Nanobody design against the Clostridia UPF0102 protein CLOHIR_01188

Target sequence: MNNVEKGKIGEDIALEFLKKKGATIKERNFRGRFGEIDIIAFFNTTEIVFIEVKSRSSCRYGFPAEAVGKSKQNKIRKTAEEYIMKNNLHRVSIRFDVVEIYMNDKKIRHIVNAF

Starting nanobody sequence: QVQLQESGGGLVQAGGSLRLSCAASGNISRILLMGWYRQAPGKEREFVAAIFISGYTNYADSVKGRFTISRDNAKNTVYLQMNSLKPEDTAVYYCASNGGRYWGQGTQVTVSS

The two are predicted to dock like this:
Amino acid sequence: MNNVEKGKIGEDIALEFLKKKGATIKERNFRGRFGEIDIIAFFNTTEIVFIEVKSRSSCRYGFPAEAVGKSKQNKIRKTAEEYIMKNNLHRVSIRFDVVEIYMNDKKIRHIVNAF
Amino acid sequence: QVQLQESGGGLVQAGGSLRLSCAASGNISRILLMGWYRQAPGKEREFVAAIFISGYTNYADSVKGRFTISRDNAKNTVYLQMNSLKPEDTAVYYCASNGGRYWGQGTQVTVSS
């Protein structure tokens, strides 16, 4: 299984995981001028969450210290700004999460308010 | 993880002006936008104004033309210039980041008639 196929499977797993936690999915693979966001979801009516999905083979060597690098975090923030402005969502609580999928371990790590 | 500190509140006569400040500290890289909300006694907290880190601004209809939000990126501080103040503007003003993810403690603004 190549990295593109692993990433697509990871996103599908993350989507189902988020739905089971009560999320309403608003957008997948939103592309802006500065980058893209894997999943955009509402938890209840009060909180919009921008989610980066990371697919990994194993967690046997522990977890990375930083799930998303600073440069990628900034691109995600700029892209989230475009989405918020487009949809007039500046009055709703905003959060950035990471969902890590460990394919061999069949584990999901949800890092709430990751950055 | 983000701390917000308001200042500049006080008592002012109707028609007067005040400038509120909100300094951000801590994990400031987490901040996408900062804004002001207000709450009068017996009322729900309401949106006043917001500014994105990019400089884009948005205002509640009730304050358009009278209030101006601005940002000093070097100081991580947001300002609310409040002109032509009315008794209806009397409230506790709260600084917030990311639409209410993080809140300040509030500063009282009282507009006397």
């Amino acid at each position: 299984m190549n990295n593109v196929e692993k990433g697509k499977i990871g996103e599908d797993i993350a989507l189902e995981f988020l739905k089971k936690k009560g999320a309403t999915i608003k957008e997948r693979n939103f592309r802006g001028r500065f980058g893209e966001i894997d999943i955009i979801a509402f938890f209840n009516t009060t909180e919009i969450v921008f989610i980066e999905v990371k697919s990994r083979s194993s967690c046997r060597y522990g977890f990375p210290a930083e799930a998303v690098g600073k440069s990628k975090q900034n691109k995600i923030r700029k892209t989230a700004e475009e989405y918020i402005m487009k949809n007039n969502l500046h009055r709703v609580s905003i959060r950035f999460d990471v969902v890590e999928i460990y394919m061999n371990d069949k584990k999901i790590r949800h890092i709430v308010n990751a950055f | 993880q983000v701390q917000l500190q308001e200042s500049g509140g006080g008592l002012v006569q109707a028609g007067g002006s005040l400038r509120l400040s909100c300094a951000a500290s801590g994990n400031i890289s987490r901040i996408l936008l900062m804004g002001w909300y207000r709450q009068a006694p017996g009322k729900e907290r309401e949106f006043v104004a917001a500014i994105f880190i990019s400089g884009y601004t948005n205002y509640a209809d009730s304050v358009k033309g009278r209030f101006t939000i601005s940002r000093d990126n070097a100081k991580n501080t947001v300002y609310l210039q409040m002109n032509s103040l009315k008794p209806e503007d009397t409230a506790v003003y709260y600084c917030a980041s990311n639409g209410g993810r993080y809140w300040g403690q509030g500063t009282q603004v009282t507009v006397s008639s």

The site on the target spans a helical face from Asn74 to Met85, a loop from Asn88 to Val92, strand residues Glu47 and Ser93 to Phe96, and the tail from Asn113 to Phe115. All complexes here are computer models, and all outcomes are predictions drawn from them. Numbering is sequential along each chain, without an antibody scheme. Changes are always in the binder, and the starting nanobody is the first lead.

Round 1 makes S29F and G99S. Binder Ser29 hydrogen-bonds through its backbone to target Arg77, while Gly99 only skims target His90 to Ile94. Placed in the current lead, the pair shifts predicted binding unfavorably and is dropped. Phe29 keeps the backbone bond, and Ser99 bonds to the backbone of target His90 and Val92. These contacts do not explain the loss.

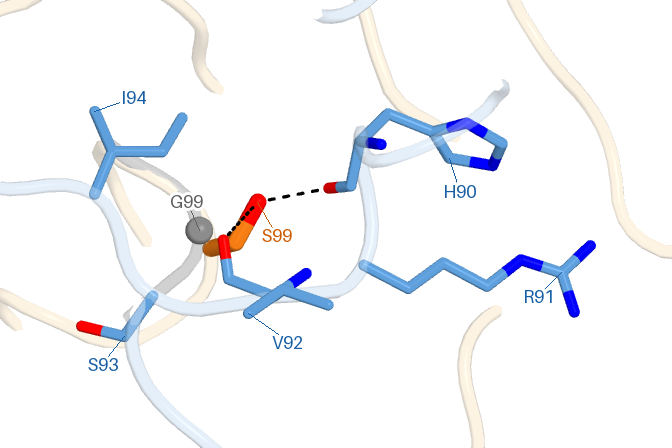
G99S beside target His90 to Ile94, with the old side chain gray, the new one orange and target residues blue. Dashes in these pictures mark polar contacts in a single prediction; the text goes by what most predictions agree on, which may be fewer bonds.

Round 2 tries R30K and R101Y. Binder Arg30 bonds to the backbone of target Asn113 and rests on Phe115. Binder Arg101 forms a salt bridge with target Glu47 and bonds to Ser93, but lies against the like-charged Arg95. The pair is predicted to destabilize the complex and is discarded. Lys30 preserves arginine's contacts, while Tyr101 lies against target Ser93, Arg95 and Asn113. Losing the salt bridge may cost something, though neither change is isolated.

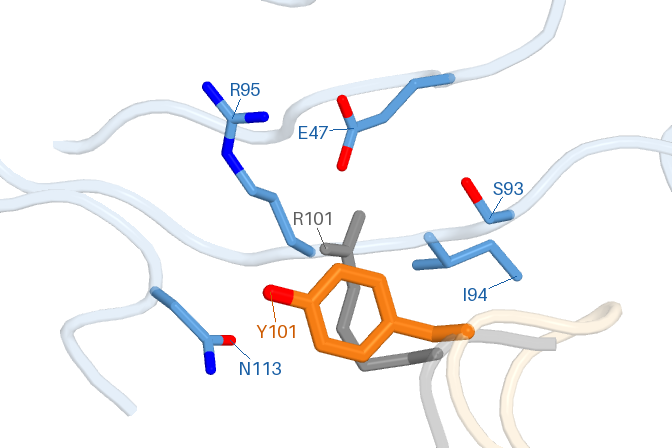
R101Y with target Glu47, Ser93, Ile94, Arg95 and Asn113.

Round 3 combines G99N and R101Y, replacing the glycine that skims the target loop and the arginine paired with target Glu47. The prediction is a better binder, and it becomes the current lead. Asn99 bonds to the backbone of target Leu89 and Val92 and touches His90 and Ile94, while Tyr101 sits as in round 2. Binder Tyr37 and Asn58 gain bonds to the target's His90 backbone and Asn88, although some contacts elsewhere lapse. The asparagine amide probably anchors the loop, but its share of the gain is uncertain.

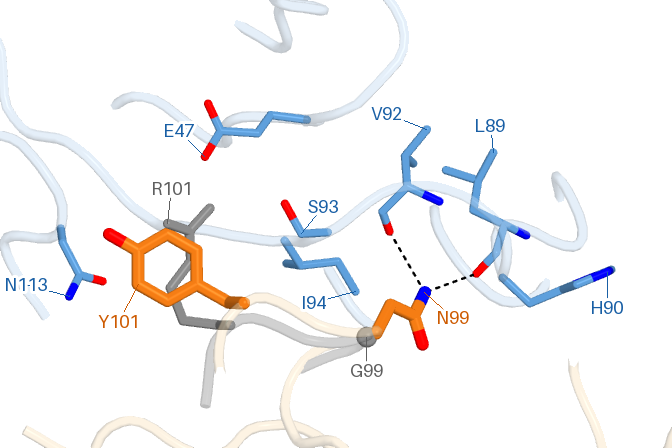
R101Y and G99N with target Glu47, Leu89, His90, Val92, Ser93, Ile94 and Asn113.

Round 4 makes L32E, where the binder's leucine leans on target Arg77. Put simply, the binder is expected to stick far less tightly, and the change is dropped. The model finds no reliable arrangement for the complex. Glutamate might pair with Arg77, but a charge probably fits poorly near target Glu81 and the hydrophobic Ile94 and Phe96.

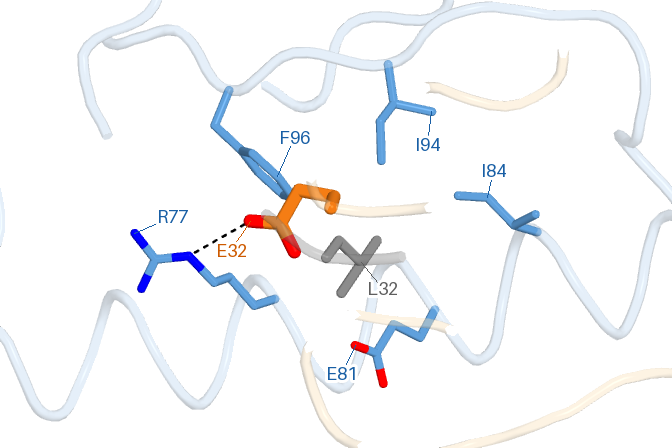
L32E with target Arg77, Glu81, Ile84, Ile94 and Phe96.

Round 5 pairs F52L with N99G. Binder Phe52 covers target Glu81, Ile84 and Met85, and Asn99 holds the backbone of the target loop. Against the current lead, the computed outcome is negative for binding, so neither is kept. Leu52 reaches the same helix residues plus His90. Gly99 makes a backbone bond to target Ser93 but gives up the loop bonds, and binder Tyr37 loses its bond too. The lost anchoring is a plausible cause, though the smaller leucine may contribute.

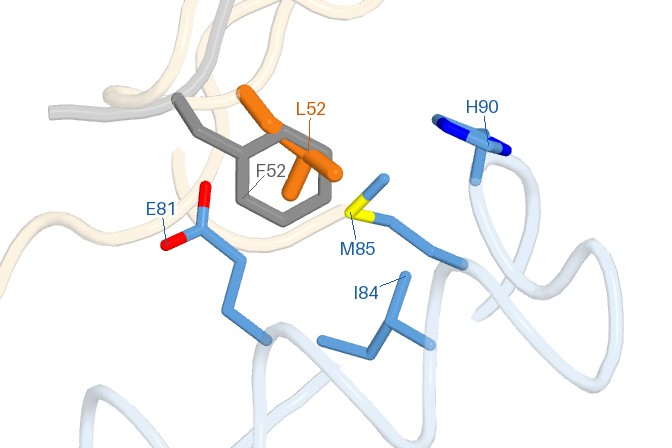
F52L with target Glu81, Ile84, Met85 and His90.

Round 6 tries F52H, altering only the ring that covers target Glu81, Ile84 and Met85. In the current lead, it shifts predicted binding very unfavorably and is discarded. No dependable binding mode emerges. Histidine is smaller and more polar, which likely suits the greasy isoleucine and methionine poorly.

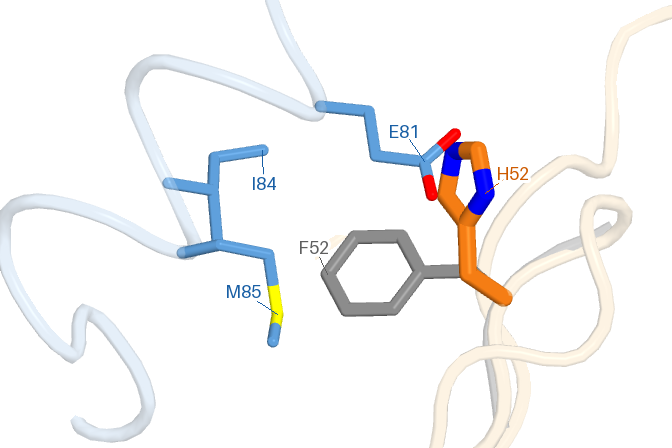
F52H laid onto the earlier design's pose, with target Glu81, Ile84 and Met85.

Round 7 makes Y101D, where the binder's tyrosine lies across target Ser93, Arg95 and Asn113. The change is predicted to destabilize the complex severely and is dropped. The variant's placement is uncertain. Although Arg95 offers a positive partner, aspartate removes a broad contact surface and may be repelled by target Glu47.

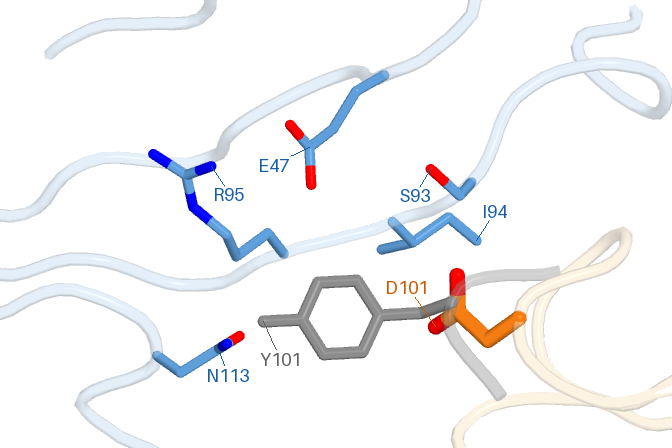
Y101D with target Glu47, Ser93, Ile94, Arg95 and Asn113.

Round 8 tests F52M, again replacing the ring over target Glu81, Ile84 and Met85. The model gives a far worse binder, and Phe52 stays. Methionine touches the same residues, so the contacts alone do not explain the drop. A flexible chain may fill this patch less well than a rigid, flat ring.

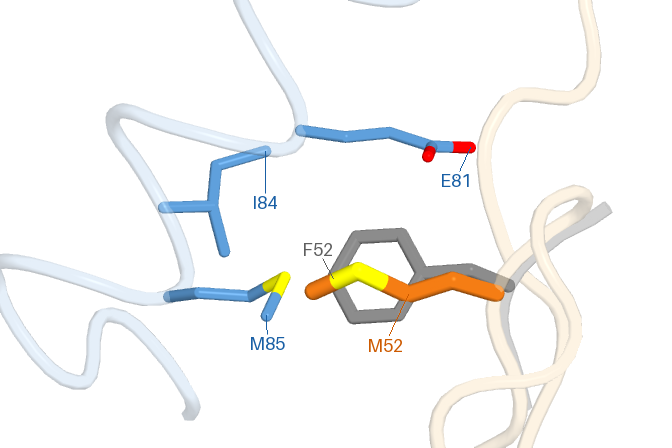
F52M with target Glu81, Ile84 and Met85.

Round 9 makes S54D, at a binder serine that hydrogen-bonds to target Glu81. This binder is predicted to hold the target much less tightly and is set aside. Its position cannot be modeled with confidence. The likely reason is that a hydrogen-bond donor has become a negative charge facing another.

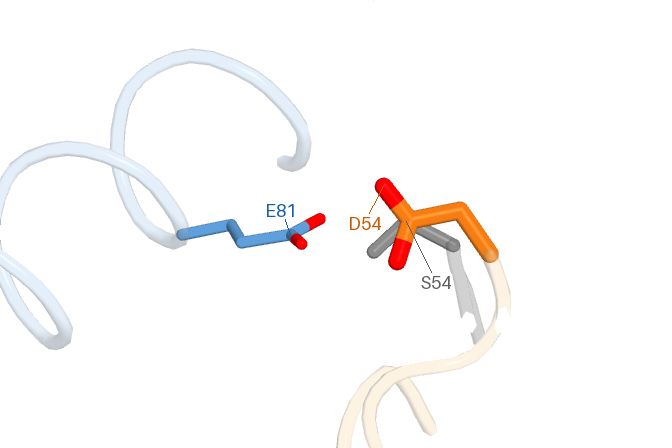
S54D laid onto the earlier design's pose, with target Glu81.

Round 10 combines R30K and S54Y. Binder Arg30 engages target Asn113 and Phe115, and Ser54 bonds to target Glu81. The computed result is positive for binding, and the pair enters the current lead. Lys30 keeps the same contacts. Tyr54 trades the hydrogen bond for contact with target Arg77, Lys78 and Glu81, and binder Tyr56 now touches Glu81 too. A ring lying along these long side chains plausibly explains the gain, although S54Y is not tested alone.

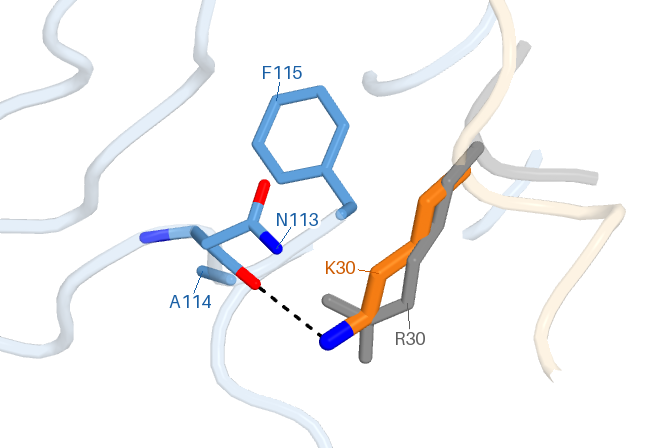
R30K with target Asn113, Ala114 and Phe115.

Round 11 makes L33M and I53K, at binder residues that just graze target Ile94 and Arg77, respectively. Together they shift predicted binding very unfavorably, and both are dropped. Met33 remains peripheral, Lys53 brings a positive charge close to target Arg77, and binder Phe52 loses touch with target Met85. Repulsion is a reasonable suspect, but the methionine cannot be cleared.

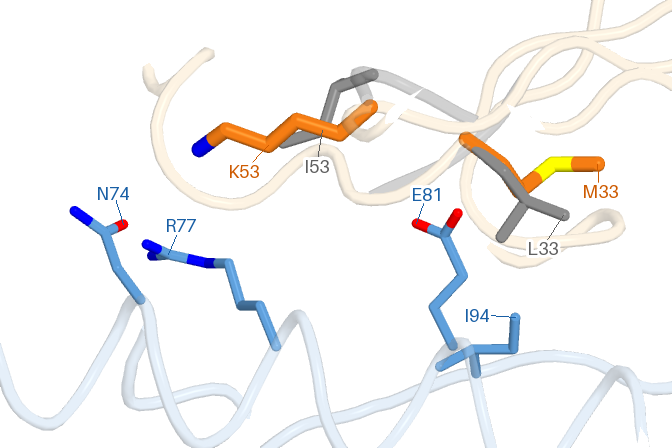
I53K and L33M with target Asn74, Arg77, Glu81 and Ile94.

Round 12 tries G100A, where the binder's glycine only brushes target Ser93. The change is expected to destabilize the complex greatly and is not kept. The model yields no trustworthy complex. So light a contact explains little, but CDR3 may need a backbone shape or tight clearance that only glycine allows.

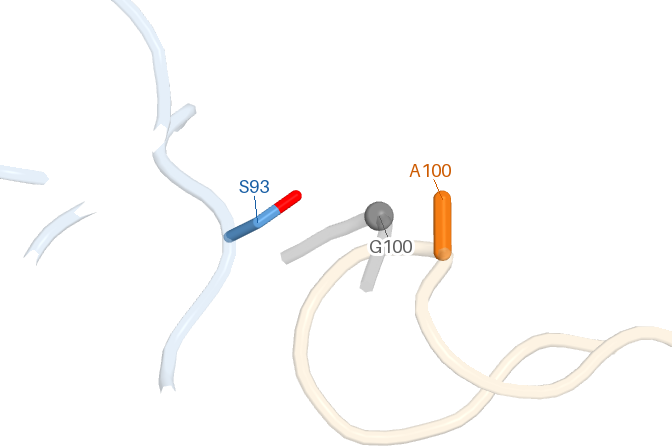
G100A with target Ser93.

Round 13 makes F52D at the ring resting on target Glu81, Ile84 and Met85. The prediction is a much worse binder, so the current lead stands. The variant has no well-defined placement. Aspartate strips away the hydrophobic cover and probably repels Glu81 as well.

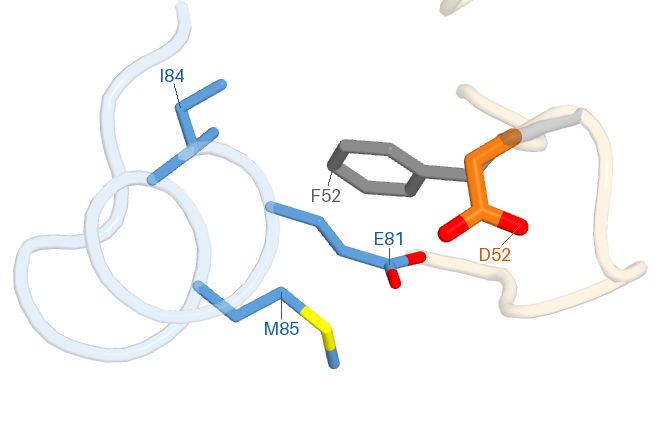
F52D laid onto the earlier design's pose, with target Glu81, Ile84 and Met85.

Round 14 makes Y56N, where the binder's tyrosine rests against target Glu81 and Met85. In short, the binder is predicted to stick more tightly, and it becomes the current lead. Asn56 gives up that surface contact and hydrogen-bonds to Glu81. The neutral amide likely supplies the polar partner that this carboxylate lost when binder Ser54 was replaced.

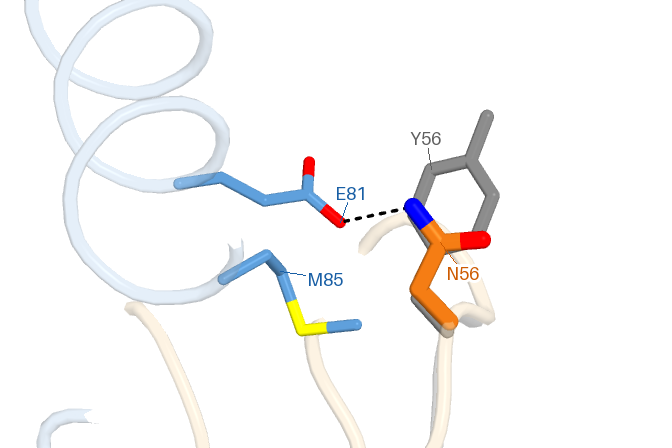
Y56N with target Glu81 and Met85.

Round 15 tests Y102F, removing the hydroxyl from a binder tyrosine that bonds to target Asn113. The computed outcome is about flat for binding, and the current lead keeps its tyrosine. Phe102 makes no lasting contact with the target, which suggests that the bond contributes little.

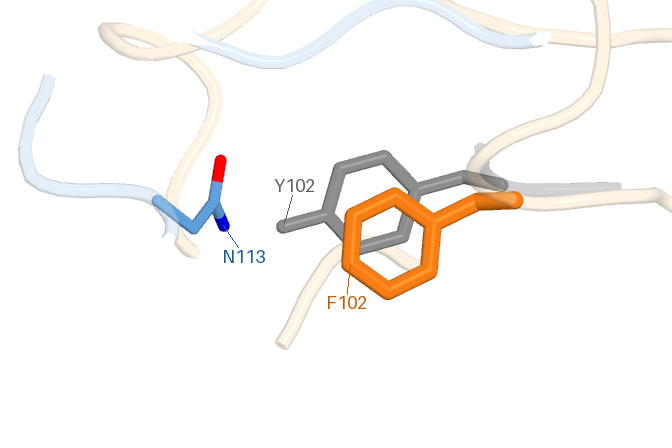
Y102F with target Asn113.

Round 16 makes N98L. Binder Asn98 pairs backbone to backbone with target Ile94 and also rests against it. In the current lead, the change moves predicted binding sharply the wrong way and is dropped. No convincing arrangement is found. Leucine could in principle make the same backbone bond, so the asparagine side chain may help shape CDR3.

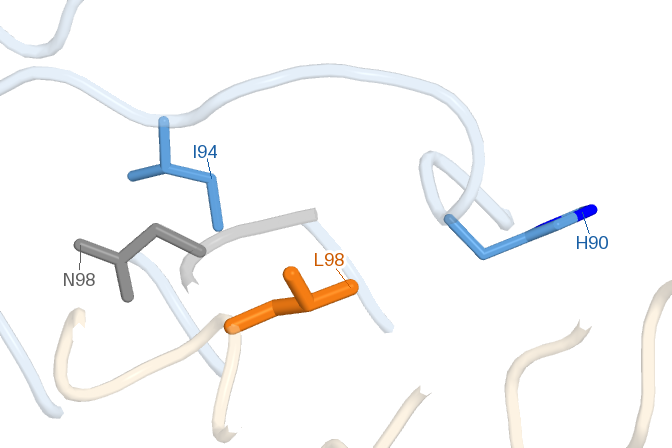
N98L with target His90 and Ile94.

Round 17 pairs S29W with Y102L. Binder Ser29 makes its backbone bond to target Arg77, and Tyr102 bonds to target Asn113. The pair is predicted to destabilize the complex heavily and is discarded. The model cannot place the variant reliably. Given round 15, the missing hydroxyl is an unlikely cause, leaving tryptophan's bulk or the loss of the ring at 102 as candidates.

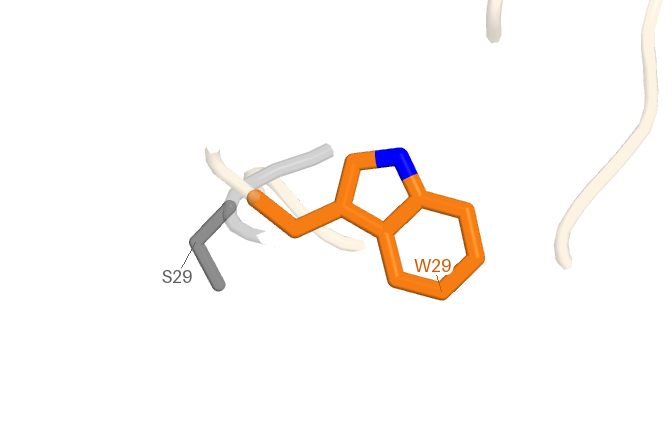
S29W laid onto the earlier design's pose, with no target residue near enough to draw.

Round 18 makes L32D and N99R. Binder Leu32 touches target Arg77 and Phe96, and Asn99 bonds to the backbone of target Leu89 and Val92. The computed result is a far worse binder, and neither change is kept. The nanobody shifts on the target, with Asp32 forming a salt bridge to Arg77 and Arg99 bonding to Asn113 and the Phe115 backbone. Binder Ser29, Tyr37 and Tyr54 all lose contacts. The new polar pairings apparently cannot replace the loop anchor and leucine's hydrophobic contact.

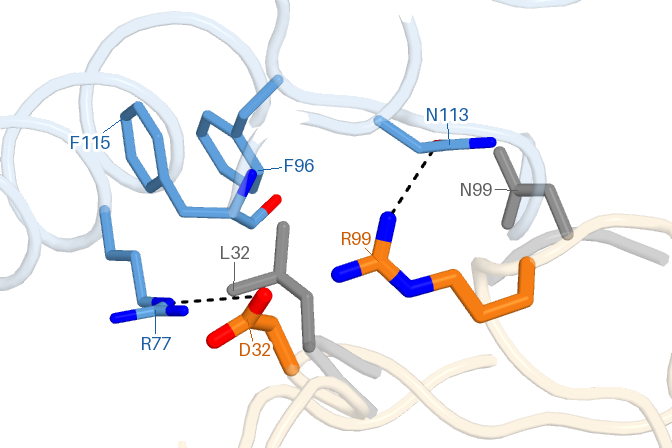
N99R and L32D, the old binder laid onto the new pose, with target Arg77, Phe96, Asn113 and Phe115.

The best design overall is the one from round 14, carrying R30K, S54Y, Y56N, G99N and R101Y. It is predicted to bind far better than the starting nanobody, with a confidently modeled interface.

Final sequence: QVQLQESGGGLVQAGGSLRLSCAASGNISKILLMGWYRQAPGKEREFVAAIFIYGNTNYADSVKGRFTISRDNAKNTVYLQMNSLKPEDTAVYYCASNNGYYWGQGTQVTVSS

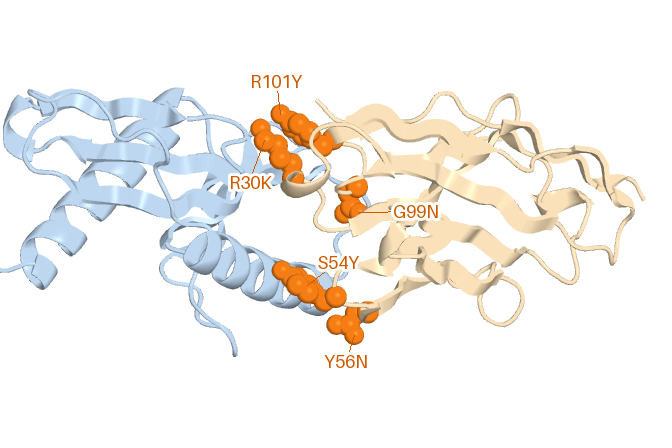
The whole final complex, with the target pale blue, the binder pale orange and side chains that differ from the start as orange spheres.

On the target helix, the predictions favor phenylalanine at binder position 52 over Ile84 and Met85, tyrosine at 54 along Arg77 and Lys78, and a small neutral donor at 56 for Glu81. Leucine suits binder position 32, between target Arg77 and Phe96. Along the target loop and strand, they favor asparagines at binder positions 98 and 99 for backbone bonding, glycine at 100, and tyrosine at 101 against target Arg95. Lysine or arginine at binder position 30 reaches the target's tail, while the hydroxyl at 102 appears dispensable.

The predictions disfavor acidic residues at binder positions 32, 52, 54 and 101, even where a target arginine lies close, as well as the tested replacements for Phe52, Asn98 and Gly100. On the weaker evidence of paired changes, they also argue against positive charge at binder positions 53 and 99 and large rings at 29.